User: How does a binder grip a surface where positively charged lysines and arginine sit among leucine, proline and aromatic rings? That is the problem at this site on a putative single-stranded DNA binding protein from Caulacanthus.

Target: MNVFIVTCKIISQPRLLRYKKKPLTTVIVLLYNNKTDKPLYHVTASARGKLGAELFHLYKQGDLVIVEGTIEIKKEKIYLNSSYPKNVKTINLKIITIHPTHHILEFKT

Starting nanobody: DVQLVESGGGLVQPGGSLRLSCAYSGSISSIWAMDWYRQAPGKERELVAGISISRASNADSTNYADSVKGRFTISRDSAKNTVYLQMNSLKPEDTAVYYCNAGTYTDDGAYEYWGQGTQVTVSS

The two are predicted to dock like this:
Amino acid sequence: MNVFIVTCKIISQPRLLRYKKKPLTTVIVLLYNNKTDKPLYHVTASARGKLGAELFHLYKQGDLVIVEGTIEIKKEKIYLNSSYPKNVKTINLKIITIHPTHHILEFKT
Amino acid sequence: DVQLVESGGGLVQPGGSLRLSCAYSGSISSIWAMDWYRQAPGKERELVAGISISRASNADSTNYADSVKGRFTISRDSAKNTVYLQMNSLKPEDTAVYYCNAGTYTDDGAYEYWGQGTQVTVSS
Repeated sequence: MNVFIVTCKIISQPRLLRYKKKPLTTVIVLLYNNKTDKPLYHVTASARGKLGAELFHLYKQGDLVIVEGTIEIKKEKIYLNSSYPKNVKTINLKIITIHPTHHILEFKT
Repeated sequence: DVQLVESGGGLVQPGGSLRLSCAYSGSISSIWAMDWYRQAPGKERELVAGISISRASNADSTNYADSVKGRFTISRDSAKNTVYLQMNSLKPEDTAVYYCNAGTYTDDGAYEYWGQGTQVTVSS
């Protein structure tokens, strides 16, 4: 399991779903690697349970945040104008922790 | 440690309207959702309407059971710590005890709090 910490910009409104009667919140984030000057990619990030509720409740498009998370690869079936489904792979950033950058950098506690 | 108090139930004729209120108090800062459920005699409790709360964007998200879409409206007045359920075009099938539910979260997971319920009766 690869765990990493990155600075992200939230570039979509958080979208809340109640998956299995628990919160699941997704956002699109722009990743910045602190080792490069180039943005990496737009990635779908997700959070469940307590963190999913917090992501929806306390964060919005435009927020700059620090995320600890893991990469999850999902296989999905997509149907087109045919009966034969196509399998595609999507990349999801599964959030473990999230922090706002402004308050973390200036606050003692 | 969240307390919920429902009010506004009663007897109404078919086609009538009622507005339910749910006042919430206590440790309310972690409330991420307020929902209305109902339970008719002999049936399971079912979700009627819900509101998911965003403090960051000022845009709450609502959802409804198919059976009440277009007739019921959930809304929230954060200044009064109250959630409302406006019920229009009431049918006998809407007869039930209506419960307010608050979803919260802690480090251990998600918690729910329930009100005691308010009776709605729709009959001619």

Reply: It has to cover the nonpolar groups while leaving the charges either water or a partner. All structures and binding changes here come from computation, not measurement. Residues are numbered sequentially along each chain, without an antibody scheme, and each step makes swaps in the best design so far.

User: Imagine the binder with I51V+G103L. I51 in CDR2 grazes target R18, and G103 in CDR3 has no lasting contact. How does affinity compare?

Reply: It is predicted to be higher, and both swaps carry forward. V51 makes a backbone hydrogen bond to target R18, and L103 rests against target K21. Leucine may help by covering the lysine's hydrocarbon stem, though either swap could be responsible.

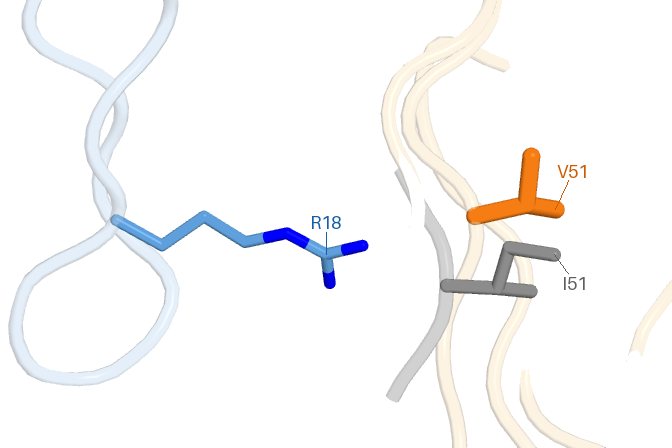
I51V beside target R18, with the old side chain gray, the new one orange and the target blue. Each close-up shows one of several predicted models, with close polar atoms joined by dashes; the text counts only contacts that most of the models share.

User: What change is expected from S52D+R55K in CDR2? S52 hydrogen-bonds to target R18 and touches F56; R55 lies against target H57, their backbones hydrogen-bonded.

Reply: None to speak of in predicted affinity, so neither is kept. D52 forms a salt bridge with target R18 and still touches F56, while K55 preserves the arginine's contacts. Binder I53 gains contact with target H57, but binder S54 loses its hydrogen bond to target F56's backbone. The gains and loss may cancel.

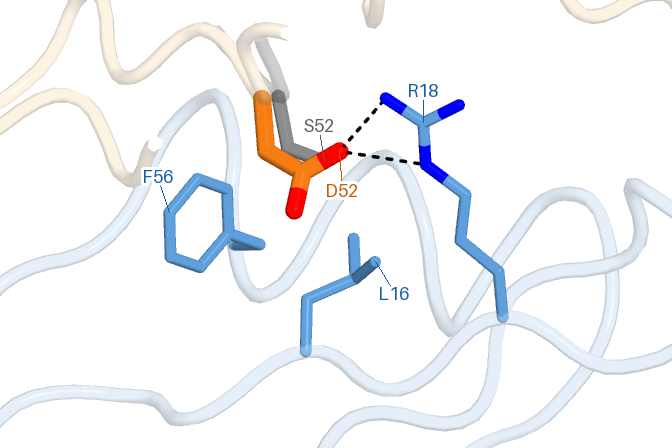
S52D with target L16, R18 and F56.

User: Suppose V51I+R55S is introduced, changing the residues bonded through backbone to target R18 and H57. What happens?

Reply: Predicted binding weakens sharply, with no reliable bound arrangement. The starting design accommodates I51, so suspicion falls on losing the long side chain at 55, but that swap is not isolated.

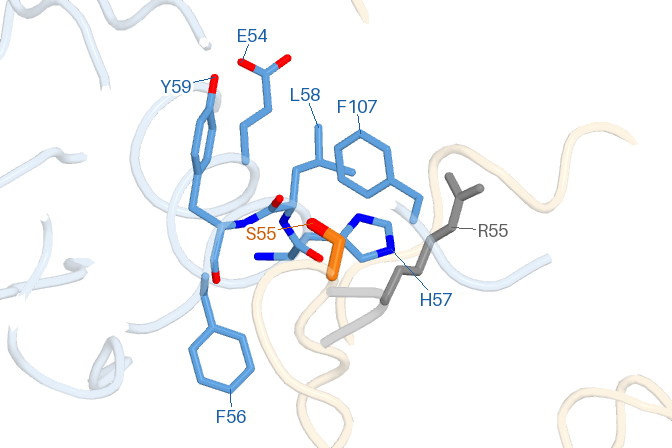
R55S laid onto the earlier design's pose, near target F56, H57 and L58.

User: How would S52E+A56L compare? S52 meets target R18 and F56. A56 in CDR2 bonds to target H57's backbone and nestles against L58, Y59 and K60.

Reply: Its computed affinity is far lower, and the binder cannot be placed with confidence. Both swaps enlarge small residues at close contacts, so crowding is plausible.

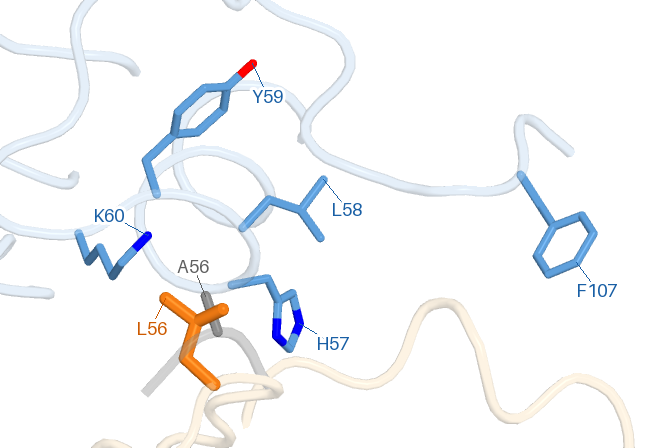
A56L with target H57, L58, Y59 and K60.

User: What is expected of S29H+Y105T? S29 in CDR1 brushes target H57, while Y105 in CDR3 lies across target K50, A53, E54 and H57.

Reply: A decrease in predicted affinity. H29 finds no steady partner, and T105 touches target P23, G49 and K50. Threonine probably covers too little of the target helix, even though binder W32 and I53 gain contacts with target K22 and H57, respectively.

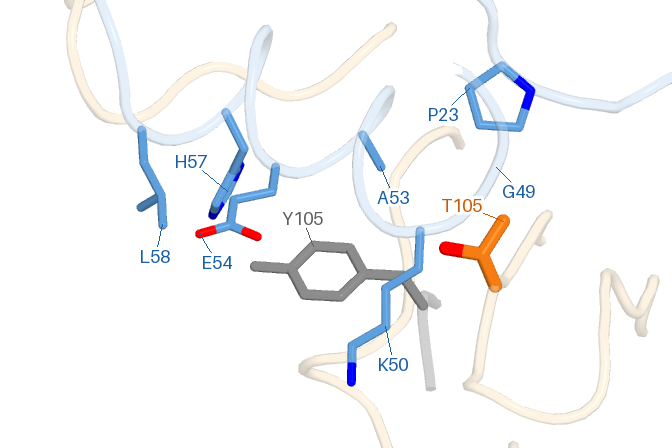
Y105T with target P23, G49, K50, A53, E54 and H57.

User: Suppose the swaps are I53L+Y105L. I53 in CDR2 only skims target F56 and H57, and Y105 covers that helix.

Reply: Binding is predicted to weaken greatly, leaving no trustworthy structure to inspect. Leucine is nonpolar but lacks tyrosine's flat face and hydroxyl, which may matter at 105; altered branching at 53 could also contribute.

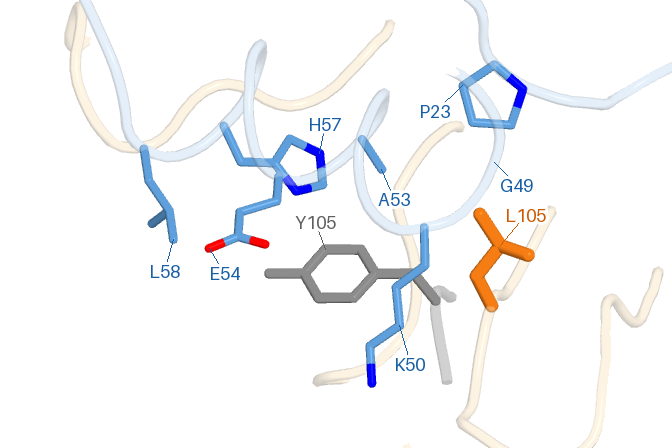
Y105L with target K50, A53, E54 and H57.

User: Imagine S52T+R55Y, at the CDR2 contacts with target R18, F56 and H57. Where does its affinity stand?

Reply: Far lower in the predictions, with no convincing placement. Threonine keeps the hydroxyl but adds a branch, and tyrosine replaces a flexible cation with a ring. Either might fit poorly.

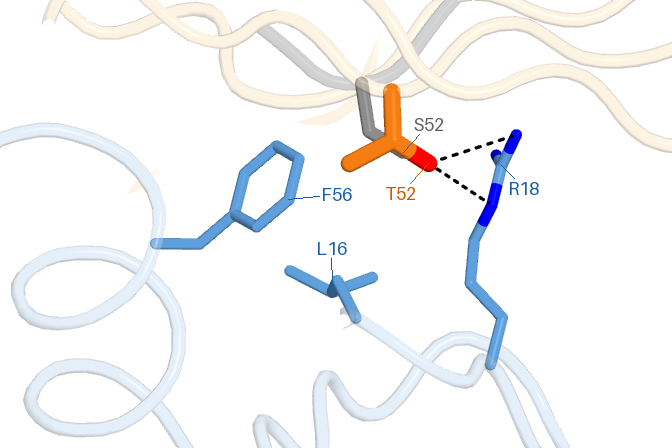
S52T with target L16, R18 and F56.

User: What should D35S+Y105L do? D35 in CDR1 forms a salt bridge with target R18, and Y105 lies along the target helix.

Reply: A large decrease in affinity is expected, and the bound geometry is uncertain. Serine cannot supply the negative charge, nor leucine the ring, so two supports may go at once.

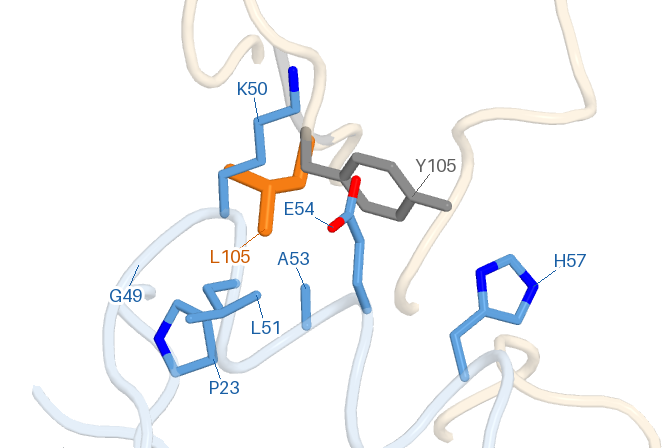
Y105L laid onto the earlier design's pose, near target K50, A53, E54 and H57.

User: Suppose I31S+V51D is introduced. I31 in CDR1 has a glancing contact with target H57, and V51 has its backbone bond to target R18.

Reply: Modelled binding becomes much weaker, without a dependable complex. Both swaps make nonpolar positions polar. Position 51 usually faces into a nanobody's fold, so a charge there might unsettle CDR2.

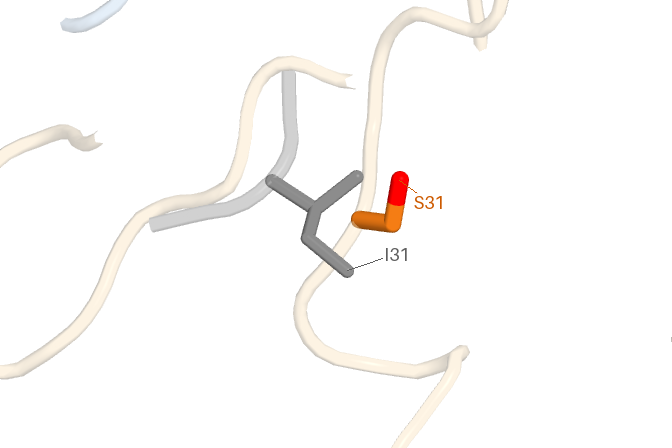
I31S, with no target residue close enough to be drawn.

User: How does a version with W32F+S52L compare? W32 in CDR1 touches target L16, R18, K21, P23 and A53; S52 bonds to target R18.

Reply: Predicted affinity is far lower, and no clear binding mode emerges. Leucine's side chain cannot hydrogen-bond to arginine, and phenylalanine offers less surface than tryptophan. Their effects cannot be separated.

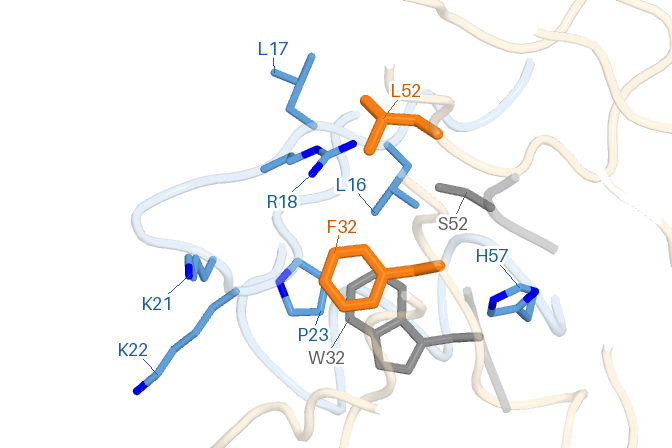
W32F+S52L with target L16, R18, K21, P23 and H57.

User: What is the expected change for L103N+E112L? Both CDR3 residues touch target K21, with E112 forming a salt bridge.

Reply: A steep fall in computed affinity, with the new contacts unresolved. The pair likely deprives that lysine of both its nonpolar cover and its countercharge.

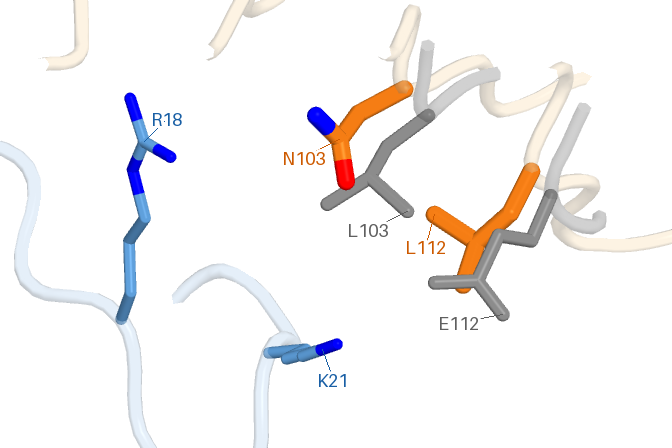
L103N+E112L with target R18 and K21.

User: Suppose CDR2 takes S52W+S54G. Both serines touch target F56; S54 bonds to its backbone, and S52 to target R18.

Reply: Binding is expected to weaken severely, and no credible arrangement appears. Tryptophan may be too bulky, while glycine removes a hydroxyl and could loosen the loop.

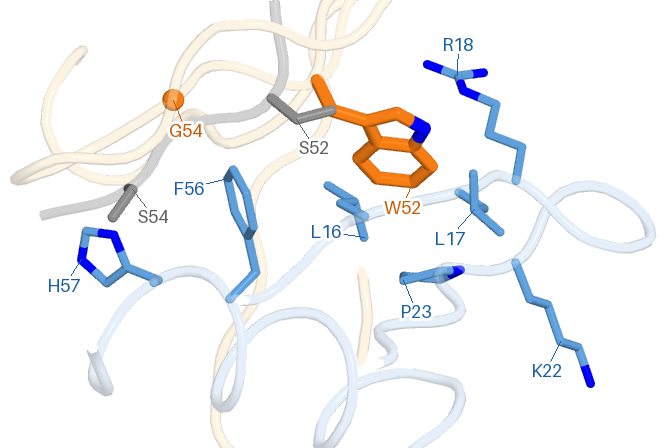
S52W+S54G with target L16, R18, F56 and H57.

User: Imagine D35E+S52I, changing both the salt bridge and the hydrogen bond to target R18. How does it fare?

Reply: Its predicted affinity is far lower, with no secure placement. Glutamate keeps the charge but extends its reach, and isoleucine replaces a hydroxyl with bulk. Either could spoil the fit around the arginine.

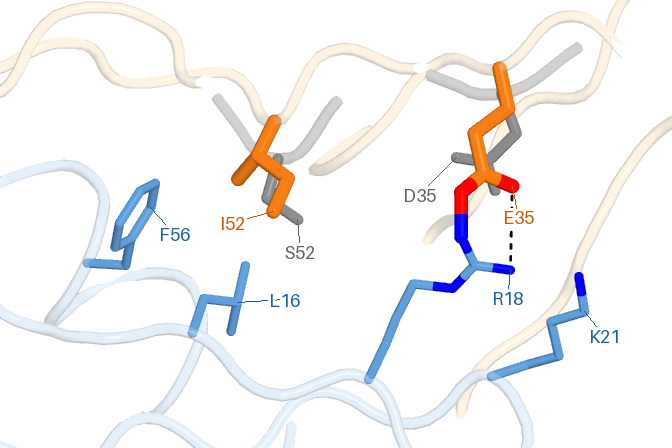
D35E+S52I with target L16, R18, K21 and F56.

User: The best design so far is still I51V+G103L. What is expected from adding W32Y+A110T? W32 contacts target L16, R18, K21, P23 and A53, while A110 in CDR3 has no regular partner.

Reply: A large increase in predicted affinity, and both swaps are kept. Y32 retains target L16, P23 and A53, trading R18 and K21 for H57. T110 settles against target P23, G49 and K50, while binder V51 loses its backbone bond to target R18. A better-fitting ring, the added CDR3 surface or both could explain the gain.

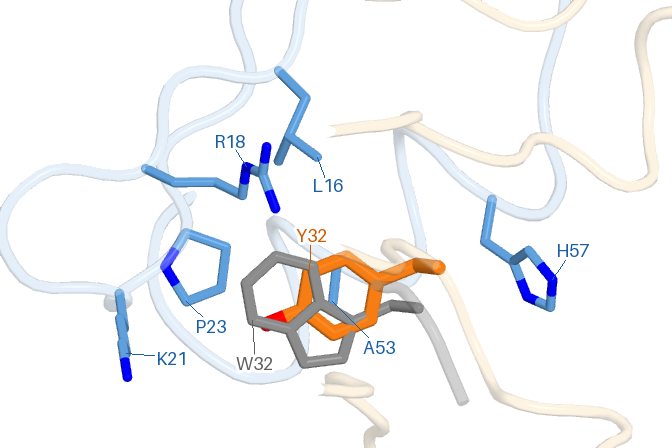
W32Y with target L16, R18, K21, P23, A53 and H57.

User: Suppose R55K+D108E is added. R55 lies against target H57 and bonds to its backbone; D108 in CDR3 makes no stable contact.

Reply: Binding is predicted to improve, making this the best design so far. K55 keeps those contacts and reaches target L58, while E108 just brushes target K50. Binder D107 gains a backbone hydrogen bond to target K50, and binder S54 lets go of target F56. Small adjustments in both loops may be responsible. R55K brings no net gain alongside S52D, so it cannot take the credit alone.

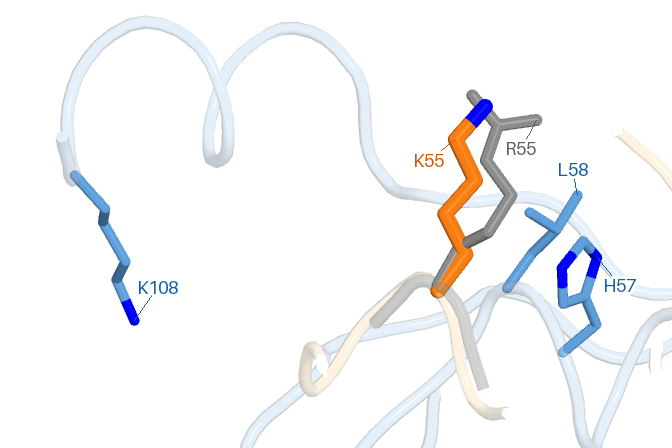
R55K with target H57, L58 and K108.

User: Imagine that design with Y32W+D107Y. Y32 touches target L16, P23, A53 and H57, and D107 in CDR3 has that bond to target K50. How does it compare?

Reply: Computed affinity is far lower. W32 regains target R18 but loses H57, and Y107 hardly reaches target K50. Binder A33, K55 and T110 also lose contact with target R18, L58 and G49, respectively. This fits a preference for tyrosine at 32, although removing an acid near a lysine could matter as much.

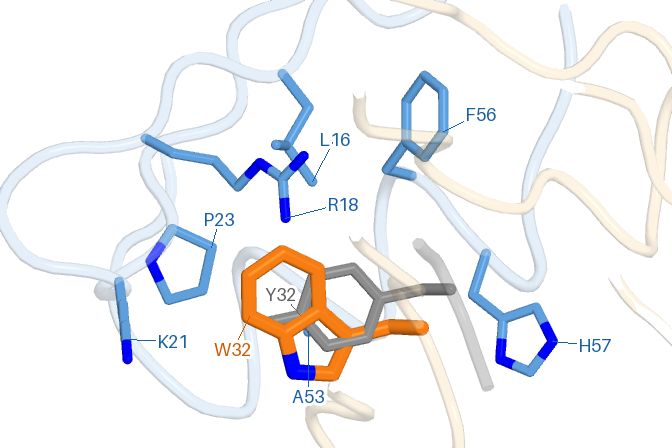
Y32W with target L16, R18, P23, A53 and H57.

User: What change is expected for Y105M+G109R? Y105 covers target K50, A53, E54 and H57, now hydrogen-bonding to that histidine. G109 in CDR3 grazes target K50.

Reply: A decrease in predicted affinity. M105 touches target A53, E54, H57 and L58, losing K50 and the hydrogen bond; R109 still only grazes target K50. CDR2 gains contacts with target F56 and H57, but binder A33 and T110 lose target R18 and G49, respectively. The missing phenol ring, or a positive charge near the lysine, may outweigh the gains.

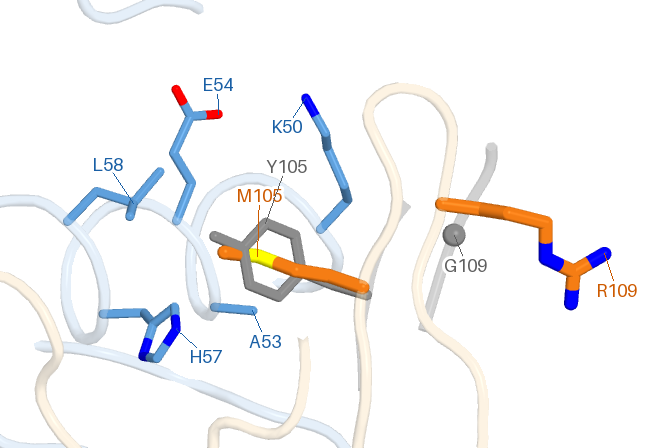
Y105M+G109R with target K50, A53, E54, H57 and L58.

User: Which design is best overall?

Reply: The one carrying W32Y+I51V+R55K+G103L+D108E+A110T. It is predicted to bind far better than the start, and its interface is modelled with confidence.

Its sequence: DVQLVESGGGLVQPGGSLRLSCAYSGSISSIYAMDWYRQAPGKERELVAGVSISKASNADSTNYADSVKGRFTISRDSAKNTVYLQMNSLKPEDTAVYYCNALTYTDEGTYEYWGQGTQVTVSS

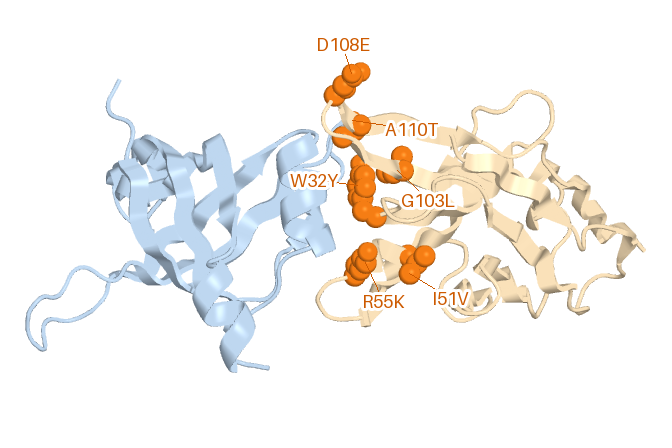
The whole final complex, with the target pale blue, the binder pale orange and side chains that differ from the start as orange spheres.

User: What does this target want from a binder?

Reply: The predictions favor acidic or small polar partners for its positive charges: binder D35 and S52 at target R18, binder E112 at target K21, and binder D107 near target K50. They favor tyrosines at binder 32 and 105, both covering target A53 and H57, with binder T110 against target P23, G49 and K50. In CDR2, a long, flexible K55 and a small A56 hold target H57 backbone to backbone and touch target L58.

They disfavor designs that enlarge binder 52 beyond aspartate or branch it as threonine does, replace the ring at 105, put serine or tyrosine at 55, add bulk at 56, place a charge at 51, or remove the acids at 35, 107 or 112. Because the swaps come in pairs, each single-position preference remains an inference, best supported at 52 and 105, where several variants agree.